# Reading a minibinder interface, one side chain at a time

A serine sits where the two parts of this binding site meet. It lies on a strand of the target, the Lachancea protein LALA0S05e00958g1_1, and its backbone pairs with the first strand of a 78-residue minibinder. Beside it, the binder's helices cover a surface of mixed hydrophobic and polar residues.

Target sequence: MLNLKMADYIGSEVYVTVTRARMLVGTFVATDSELNLLLDNVEEISASSTRKLGLISVPHTTIESIQIKAAQLANLRNSKSIYSQEIV

Starting binder: MRETLEFYRDRFGDRRLRFRVDGDGVELIGDIEDPEELRRLIRMVRGFIETLARRPRSFERYRRLHERVLRKLEELLQ

This is the structural model for those sequences.
């Protein structure tokens, strides 16, 4: 089974926990070598409110967890397997 | 057109730094008091530009936005 690299997740909707009770939901656009994240179409969800942030950079040090839907993870694994198979 | 790039500034995500970018220039909303924070931001923005340069053309607006923000950050460092 092929291992997924960080770049393989680009384009996926991600759920990033940055503090307790606060989550960013958005499209993963880019990362760097220090695993800072760039997210677009972001909503920030807290206990008291939801805010639209648009395009936001999230330093690695602010991140508690990164999650994606299981169906999306399966899709990515299937796509990588197919793409990696060369057909002559 | 006016675009905004935001950065979380602490581990709890409670404070943000914003750049507003349009045809006239780049406006920083917030204060950068620590030169080390400025250097970290520059490093992060350069890293994003490198990664975005490898993406399809649909990602071009993200790269261009970060290039303009980088120029502003470098001005602040000097």
């Amino acid at each position: 089974m092929l291992n997924l690299k960080m770049a393989d997740y680009i384009g996926s909707e991600v759920y990033v926990t940055v503090t307790r009770a606060r989550m960013l939901v958005g499209t993963f656009v880019a990362t760097d070598s220090e695993l800072n994240l760039l997210l677009d179409n972001v909503e920030e969800i807290s206990a008291s409110s939801t805010r639209k942030l648009g395009l936001i950079s999230v330093p690695h040090t602010t991140i508690e967890s990164i999650q994606i839907k299981a169906a999306q993870l399966a899709n990515l694994r299937n796509s990588k397997s197919i793409y990696s198979q060369e057909i002559v | 057109m006016r675009e905004t790039l935001e950065f979380y500034r602490d581990r709890f995500g409670d404070r943000r730094l914003r750049f507003r970018v349009d045809g006239d220039g780049v406006e920083l909303i917030g204060d950068i008091e620590d030169p080390e924070e400025l250097r970290r931001l520059i490093r992060m923005v350069r890293g994003f530009i490198e990664t975005l340069a490898r993406r399809p053309r649909s990602f071009e607006r993200y790269r261009r936005l970060h290039e303009r923000v980088l120029r502003k950050l470098e001005e602040l460092l000097q």

Every structure and effect described here comes from a computer prediction, and none has been confirmed by experiment. Each round changes the best design so far and is judged against it.

## Leucine in place of Arg55

Binder Arg55, in a loop, rests against target Ile10. Would a purely hydrophobic side chain suit that neighbor better?

The predicted effect is neutral, and arginine stays. Leucine also touches Ile10, while a few contacts come and go elsewhere. The arginine's charge seems to matter little here.

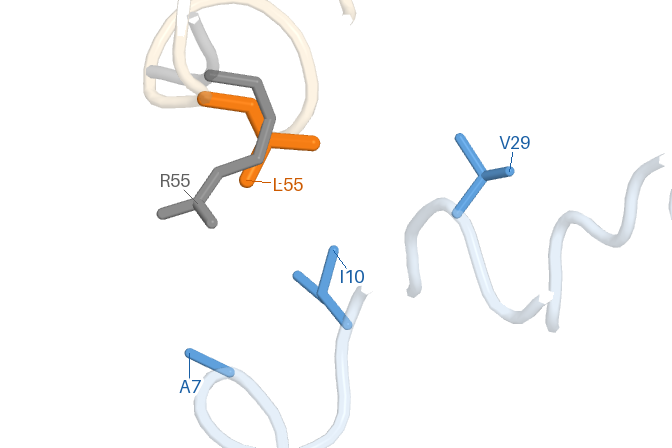
Leucine (orange) in place of binder Arg55 (gray), with target Ala7, Ile10 and Val29 in blue. Dashes in these pictures mark polar contacts in a single prediction; some don't hold up in repeat predictions, and the text doesn't count them.

## Aspartate in place of Glu6, lysine in place of Arg43

On the binder's first strand, Glu6 forms backbone hydrogen bonds with target Leu55 and Ser57 and touches Ile56. In its first helix, Arg43 makes a salt bridge with target Glu34. Can two replacements that preserve charge make a difference?

They can: the predicted effect is positive, and both are carried forward. Asp6 and Lys43 keep their predecessors' partners, so the contacts do not explain the gain, and this round alone cannot credit either replacement.

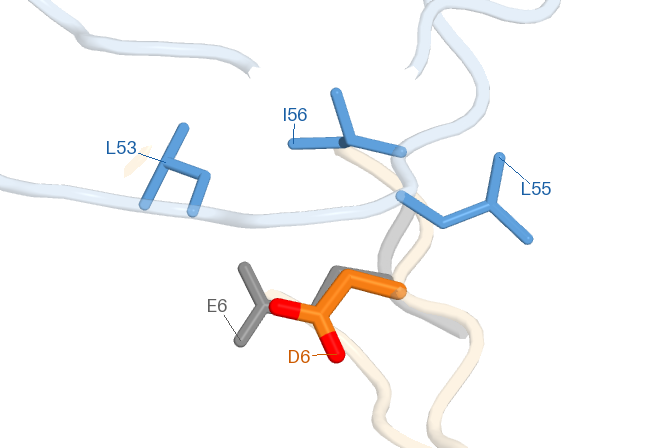
Aspartate in place of binder Glu6, with target Leu53, Leu55 and Ile56.

## Leucine in place of Thr51

Thr51, in the binder's first helix, hydrogen-bonds to the backbone of target Thr31. What happens when leucine takes its place?

The predicted effect is strongly negative, so threonine remains. The binder can no longer be placed reliably on the target. Leucine's side chain cannot make that hydrogen bond, and it may crowd a backbone group that needs a polar partner.

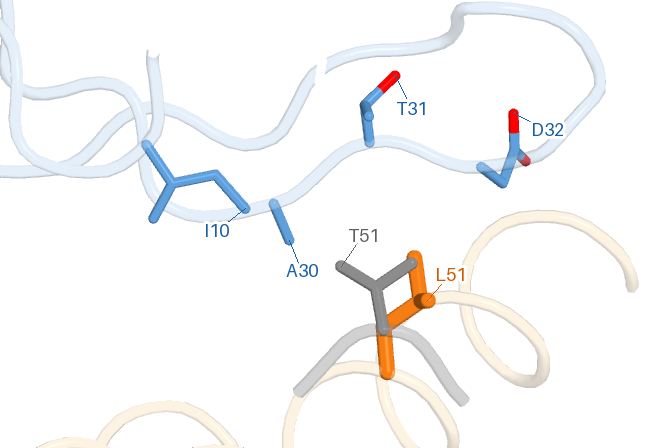
Leucine in place of binder Thr51, with target Ile10, Ala30, Thr31 and Asp32.

## Arginine in place of Lys43

Binder Lys43 pairs with target Glu34. Does it matter if the original arginine returns while binder Asp6 stays?

Hardly: the predicted effect is neutral, and lysine is retained. Arginine forms the same salt bridge, so either positive side chain appears to serve. That points to Asp6 as the source of the earlier gain.

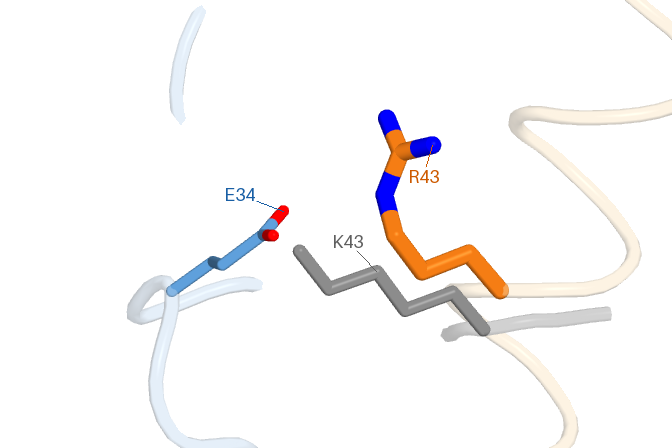
Arginine in place of binder Lys43, with target Glu34.

## Histidine in place of Leu5

Leu5, on the binder's first strand, lies against target Leu55. How does a histidine ring fare there?

This replacement has a negative predicted effect and is dropped. Histidine reaches target Leu38, Ile56 and Ser57 as well as Leu55, but wider contact need not be better contact. Burying polar ring nitrogens among mostly hydrophobic neighbors may cost more than it returns.

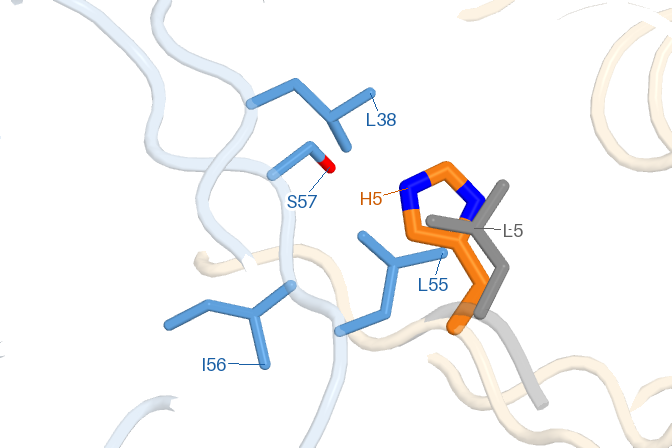
Histidine in place of binder Leu5, with target Leu38, Leu55, Ile56 and Ser57.

## Glutamate in place of Met44

Met44, in the binder's first helix, leans on target Asn36. Can a charged side chain sit against this polar neighbor?

For glutamate, the predicted effect is strongly negative, and methionine stays. No dependable arrangement of the complex emerges, so there are no new contacts to read. A plausible cause is that the carboxylate would lose its surrounding water close to the acidic target Asp32.

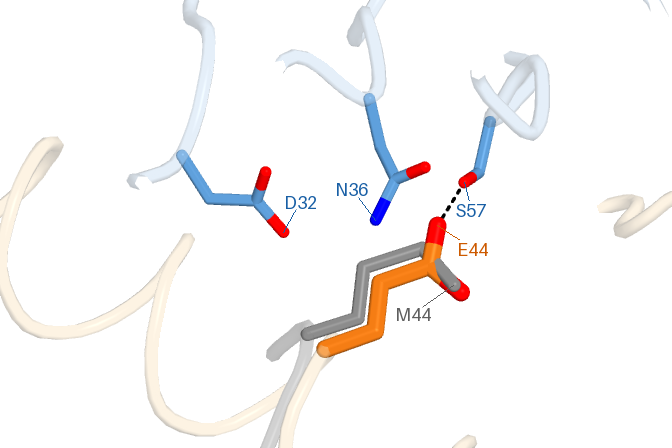
Glutamate in place of binder Met44, with target Asp32, Asn36 and Ser57.

## Phenylalanine in place of Tyr62

From the binder's second helix, Tyr62 touches target Val29, Asp40 and Leu55 and hydrogen-bonds to Asp40. Is the ring enough without its hydroxyl?

Removing the hydroxyl has a negative predicted effect, so tyrosine is kept. Phenylalanine touches the same residues but loses the bond to Asp40, which suggests that this bond helps hold the interface together.

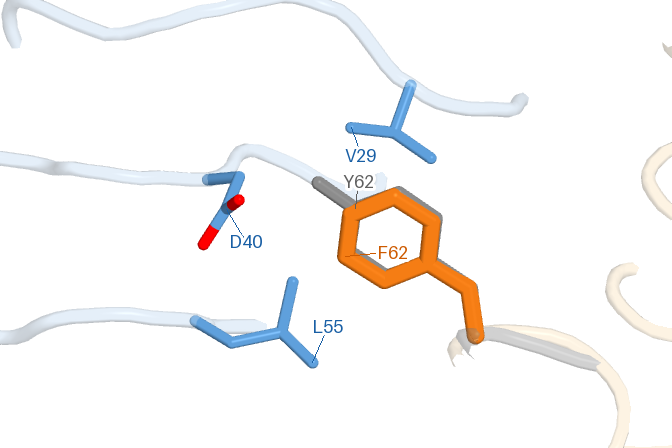
Phenylalanine in place of binder Tyr62, with target Val29, Asp40 and Leu55.

## Histidine in place of Arg16

Arg16, on the binder's second strand, sits near another positive residue, target Arg51. What comes of using a mostly uncharged histidine?

The predicted effect is neutral, and arginine stays. Histidine only grazes Arg51. Perhaps water already screens the like charges, leaving little repulsion to relieve.

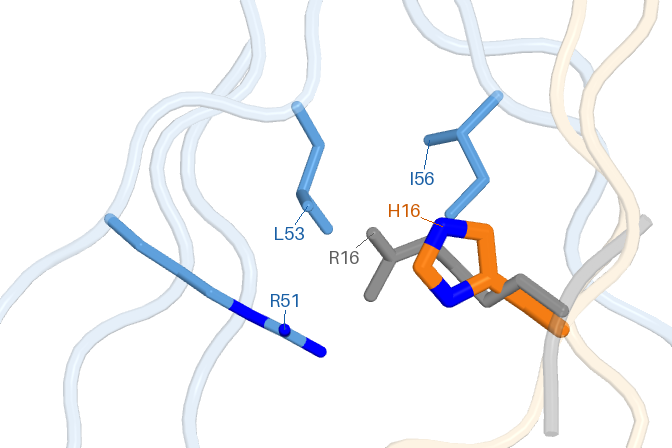
Histidine in place of binder Arg16, with target Arg51, Leu53 and Ile56.

## Valine in place of Asp6

Binder Asp6 pairs through its backbone with target Leu55 and Ser57 and touches Ile56. Valine generally favors strands, but does it suit this one?

Here its predicted effect is negative, and aspartate remains. Valine keeps both the backbone pairing and the Ile56 contact, and binder Asp14 even gains a salt bridge with target Arg20. The contacts leave the loss unexplained.

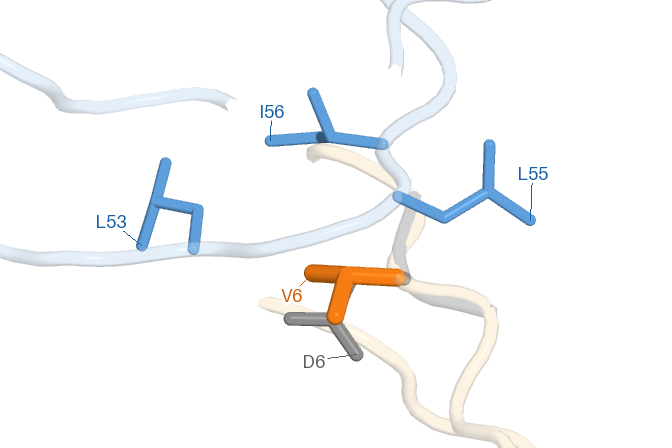
Valine in place of binder Asp6, with target Leu53, Leu55 and Ile56.

## Asparagine in place of Thr51

Binder Thr51 still hydrogen-bonds to the backbone of target Thr31. How does an amide compare with its hydroxyl?

The predicted effect is positive, and Asn51 joins the best design so far. It keeps the hydrogen bond and also settles against target Ala30 and Thr31, while the backbone of binder Gly13 regains a bond to target Arg22. Asparagine probably fits more closely than threonine while supplying the polar group that leucine lacks.

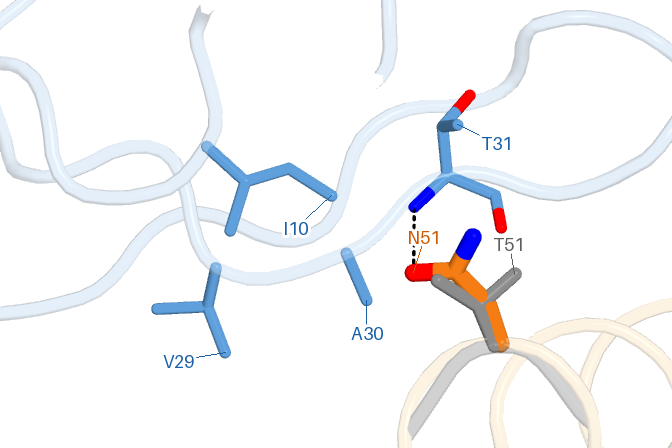
Asparagine in place of binder Thr51, with target Ile10, Val29, Ala30 and Thr31.

## Phenylalanine in place of Leu52

Next along the helix, binder Leu52 touches target Ala30. Is there a use for a larger hydrophobic side chain?

Phenylalanine's predicted effect is negative, so leucine stays. The ring reaches target Leu38 as well as Ala30, but binder Asn51 loses its close fit against target Thr31. The added bulk may be disturbing its neighbor.

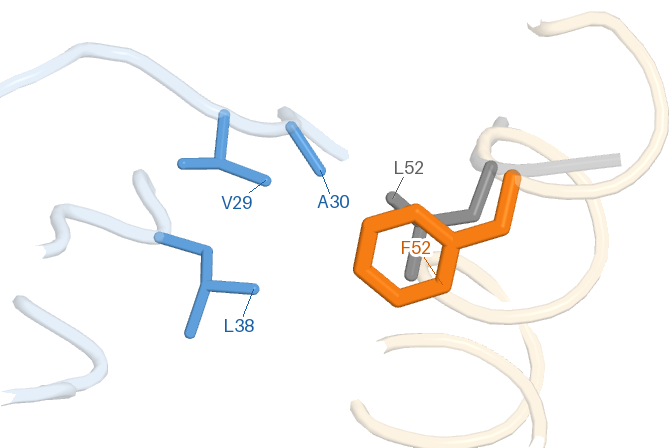
Phenylalanine in place of binder Leu52, with target Val29, Ala30 and Leu38.

## Asparagine in place of Phe7

Phe7, on the binder's first strand, rests on target Ser57. Would that serine prefer a polar partner?

No preference emerges: the predicted effect is neutral, and phenylalanine is retained. Asparagine hydrogen-bonds to Ser57, while binder Tyr8 loses contact with target Pro59, among other shifts. The gains and losses may roughly cancel.

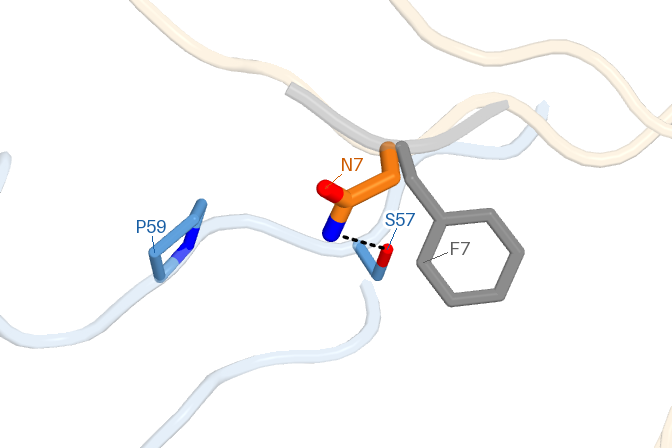
Asparagine in place of binder Phe7, with target Ser57 and Pro59.

## Asparagine in place of Phe48

Phe48, in the binder's first helix, nestles among target Ala30, Thr31, Asp32, Asn36, Leu37, Leu38 and Ser57. With several polar neighbors, can a small amide do the ring's job?

The predicted effect is strongly negative, and the replacement is discarded. Asparagine merely brushes Leu38 and Ser57. It probably leaves empty a hollow that the ring fills at the center of the interface.

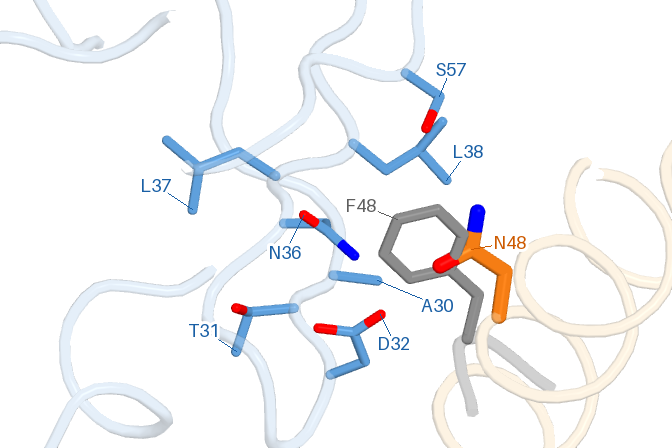
Asparagine in place of binder Phe48, with target Ala30, Thr31, Asp32, Asn36, Leu37, Leu38 and Ser57.

## Glutamate in place of Asp6

Binder Asp6 retains its backbone bonds to target Leu55 and Ser57 and its contact with Ile56. What does restoring glutamate, one carbon longer, do on its own?

It has a negative predicted effect, so aspartate stays. This supports crediting Asp6 for the earlier gain, although the unchanged contacts again offer no reason.

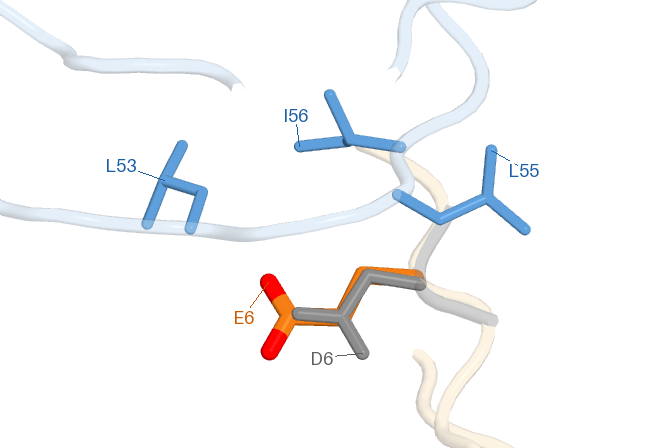
Glutamate in place of binder Asp6, with target Leu53, Leu55 and Ile56.

## Tyrosine in place of Phe48

The ring of binder Phe48 contacts target Ala30 through Asp32, Asn36 through Leu38, and Ser57. What happens when it carries a hydroxyl?

The predicted effect is positive, and Tyr48 is carried forward. Tyrosine preserves the ring's contacts and adds hydrogen bonds to target Ser57 and the backbone of target Leu37. These likely account for the gain, which comes even though binder Gly13 loses its bond to target Arg22.

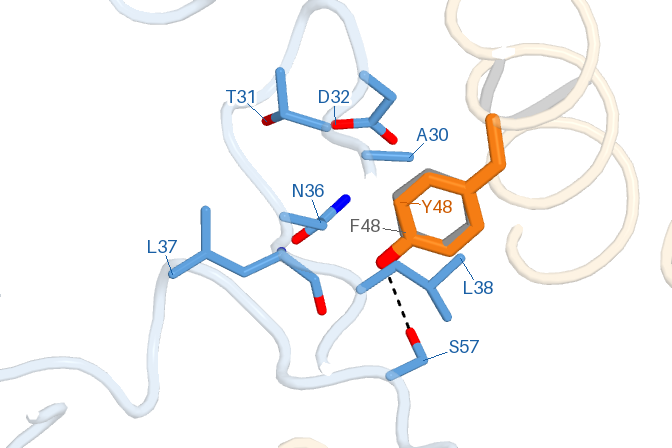
Tyrosine in place of binder Phe48, with target Ala30, Thr31, Asp32, Asn36, Leu37, Leu38 and Ser57.

## Tyrosine in place of Phe59

Phe59, in the binder's second helix, lies against target Ile10 and Val29. What does the same added hydroxyl do here?

Its predicted effect is neutral, and phenylalanine stays. Tyrosine touches the same hydrophobic pair and gains no hydrogen bond to the target. A hydroxyl seems to help only where a partner awaits it.

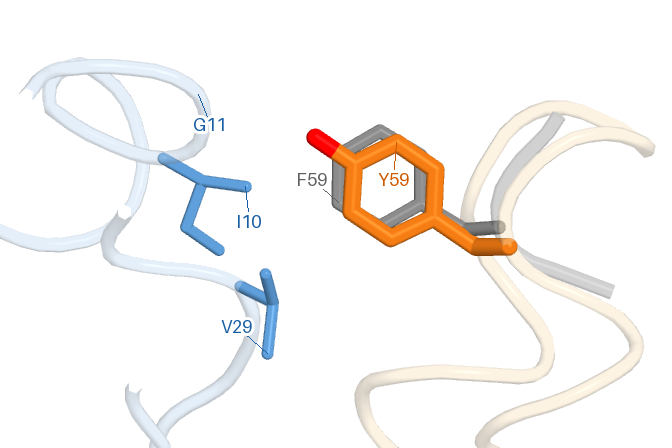
Tyrosine in place of binder Phe59, with target Ile10, Gly11 and Val29.

## What this target wants

The best design overall carries aspartate in place of Glu6, lysine in place of Arg43, tyrosine in place of Phe48 and asparagine in place of Thr51. Relative to the start, their combined predicted effect is strongly positive, and the interface is modelled with confidence.

Final binder: MRETLDFYRDRFGDRRLRFRVDGDGVELIGDIEDPEELRRLIKMVRGYIENLARRPRSFERYRRLHERVLRKLEELLQ

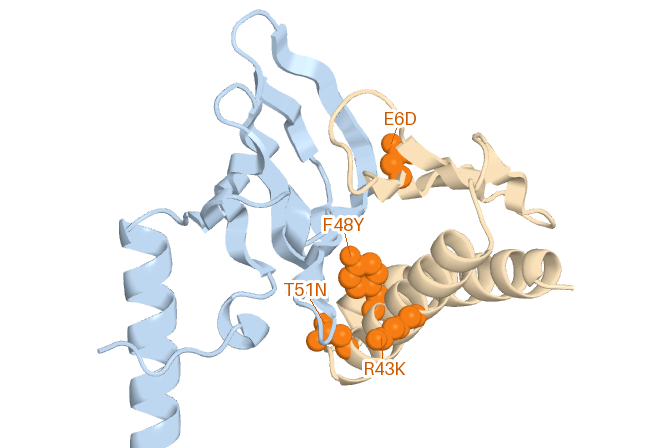
The final complex, with the target in pale blue, the binder in pale orange and the side chains that differ from the start as orange spheres.

The predictions favor a binder strand that pairs with the backbone of target Leu55 and Ser57 through binder positions 6 and 8. On that strand, they prefer aspartate to glutamate or valine at position 6, and leucine to histidine at position 5.

In the binder's first helix, they favor an aromatic ring at position 48, best of all a tyrosine that can bond to target Leu37 and Ser57. Position 51 calls for a polar side chain that reaches the backbone of target Thr31, with asparagine ahead of threonine. Methionine suits binder position 44 and leucine position 52, while either lysine or arginine at 43 can meet target Glu34. In the second helix, position 62 does better with tyrosine, whose hydroxyl finds target Asp40.

Binder positions 7, 16, 55 and 59 tolerate the replacements tried. The predictions weigh most heavily against a negative charge at position 44, a small polar side chain at 48 and a bulky hydrophobic one at 51.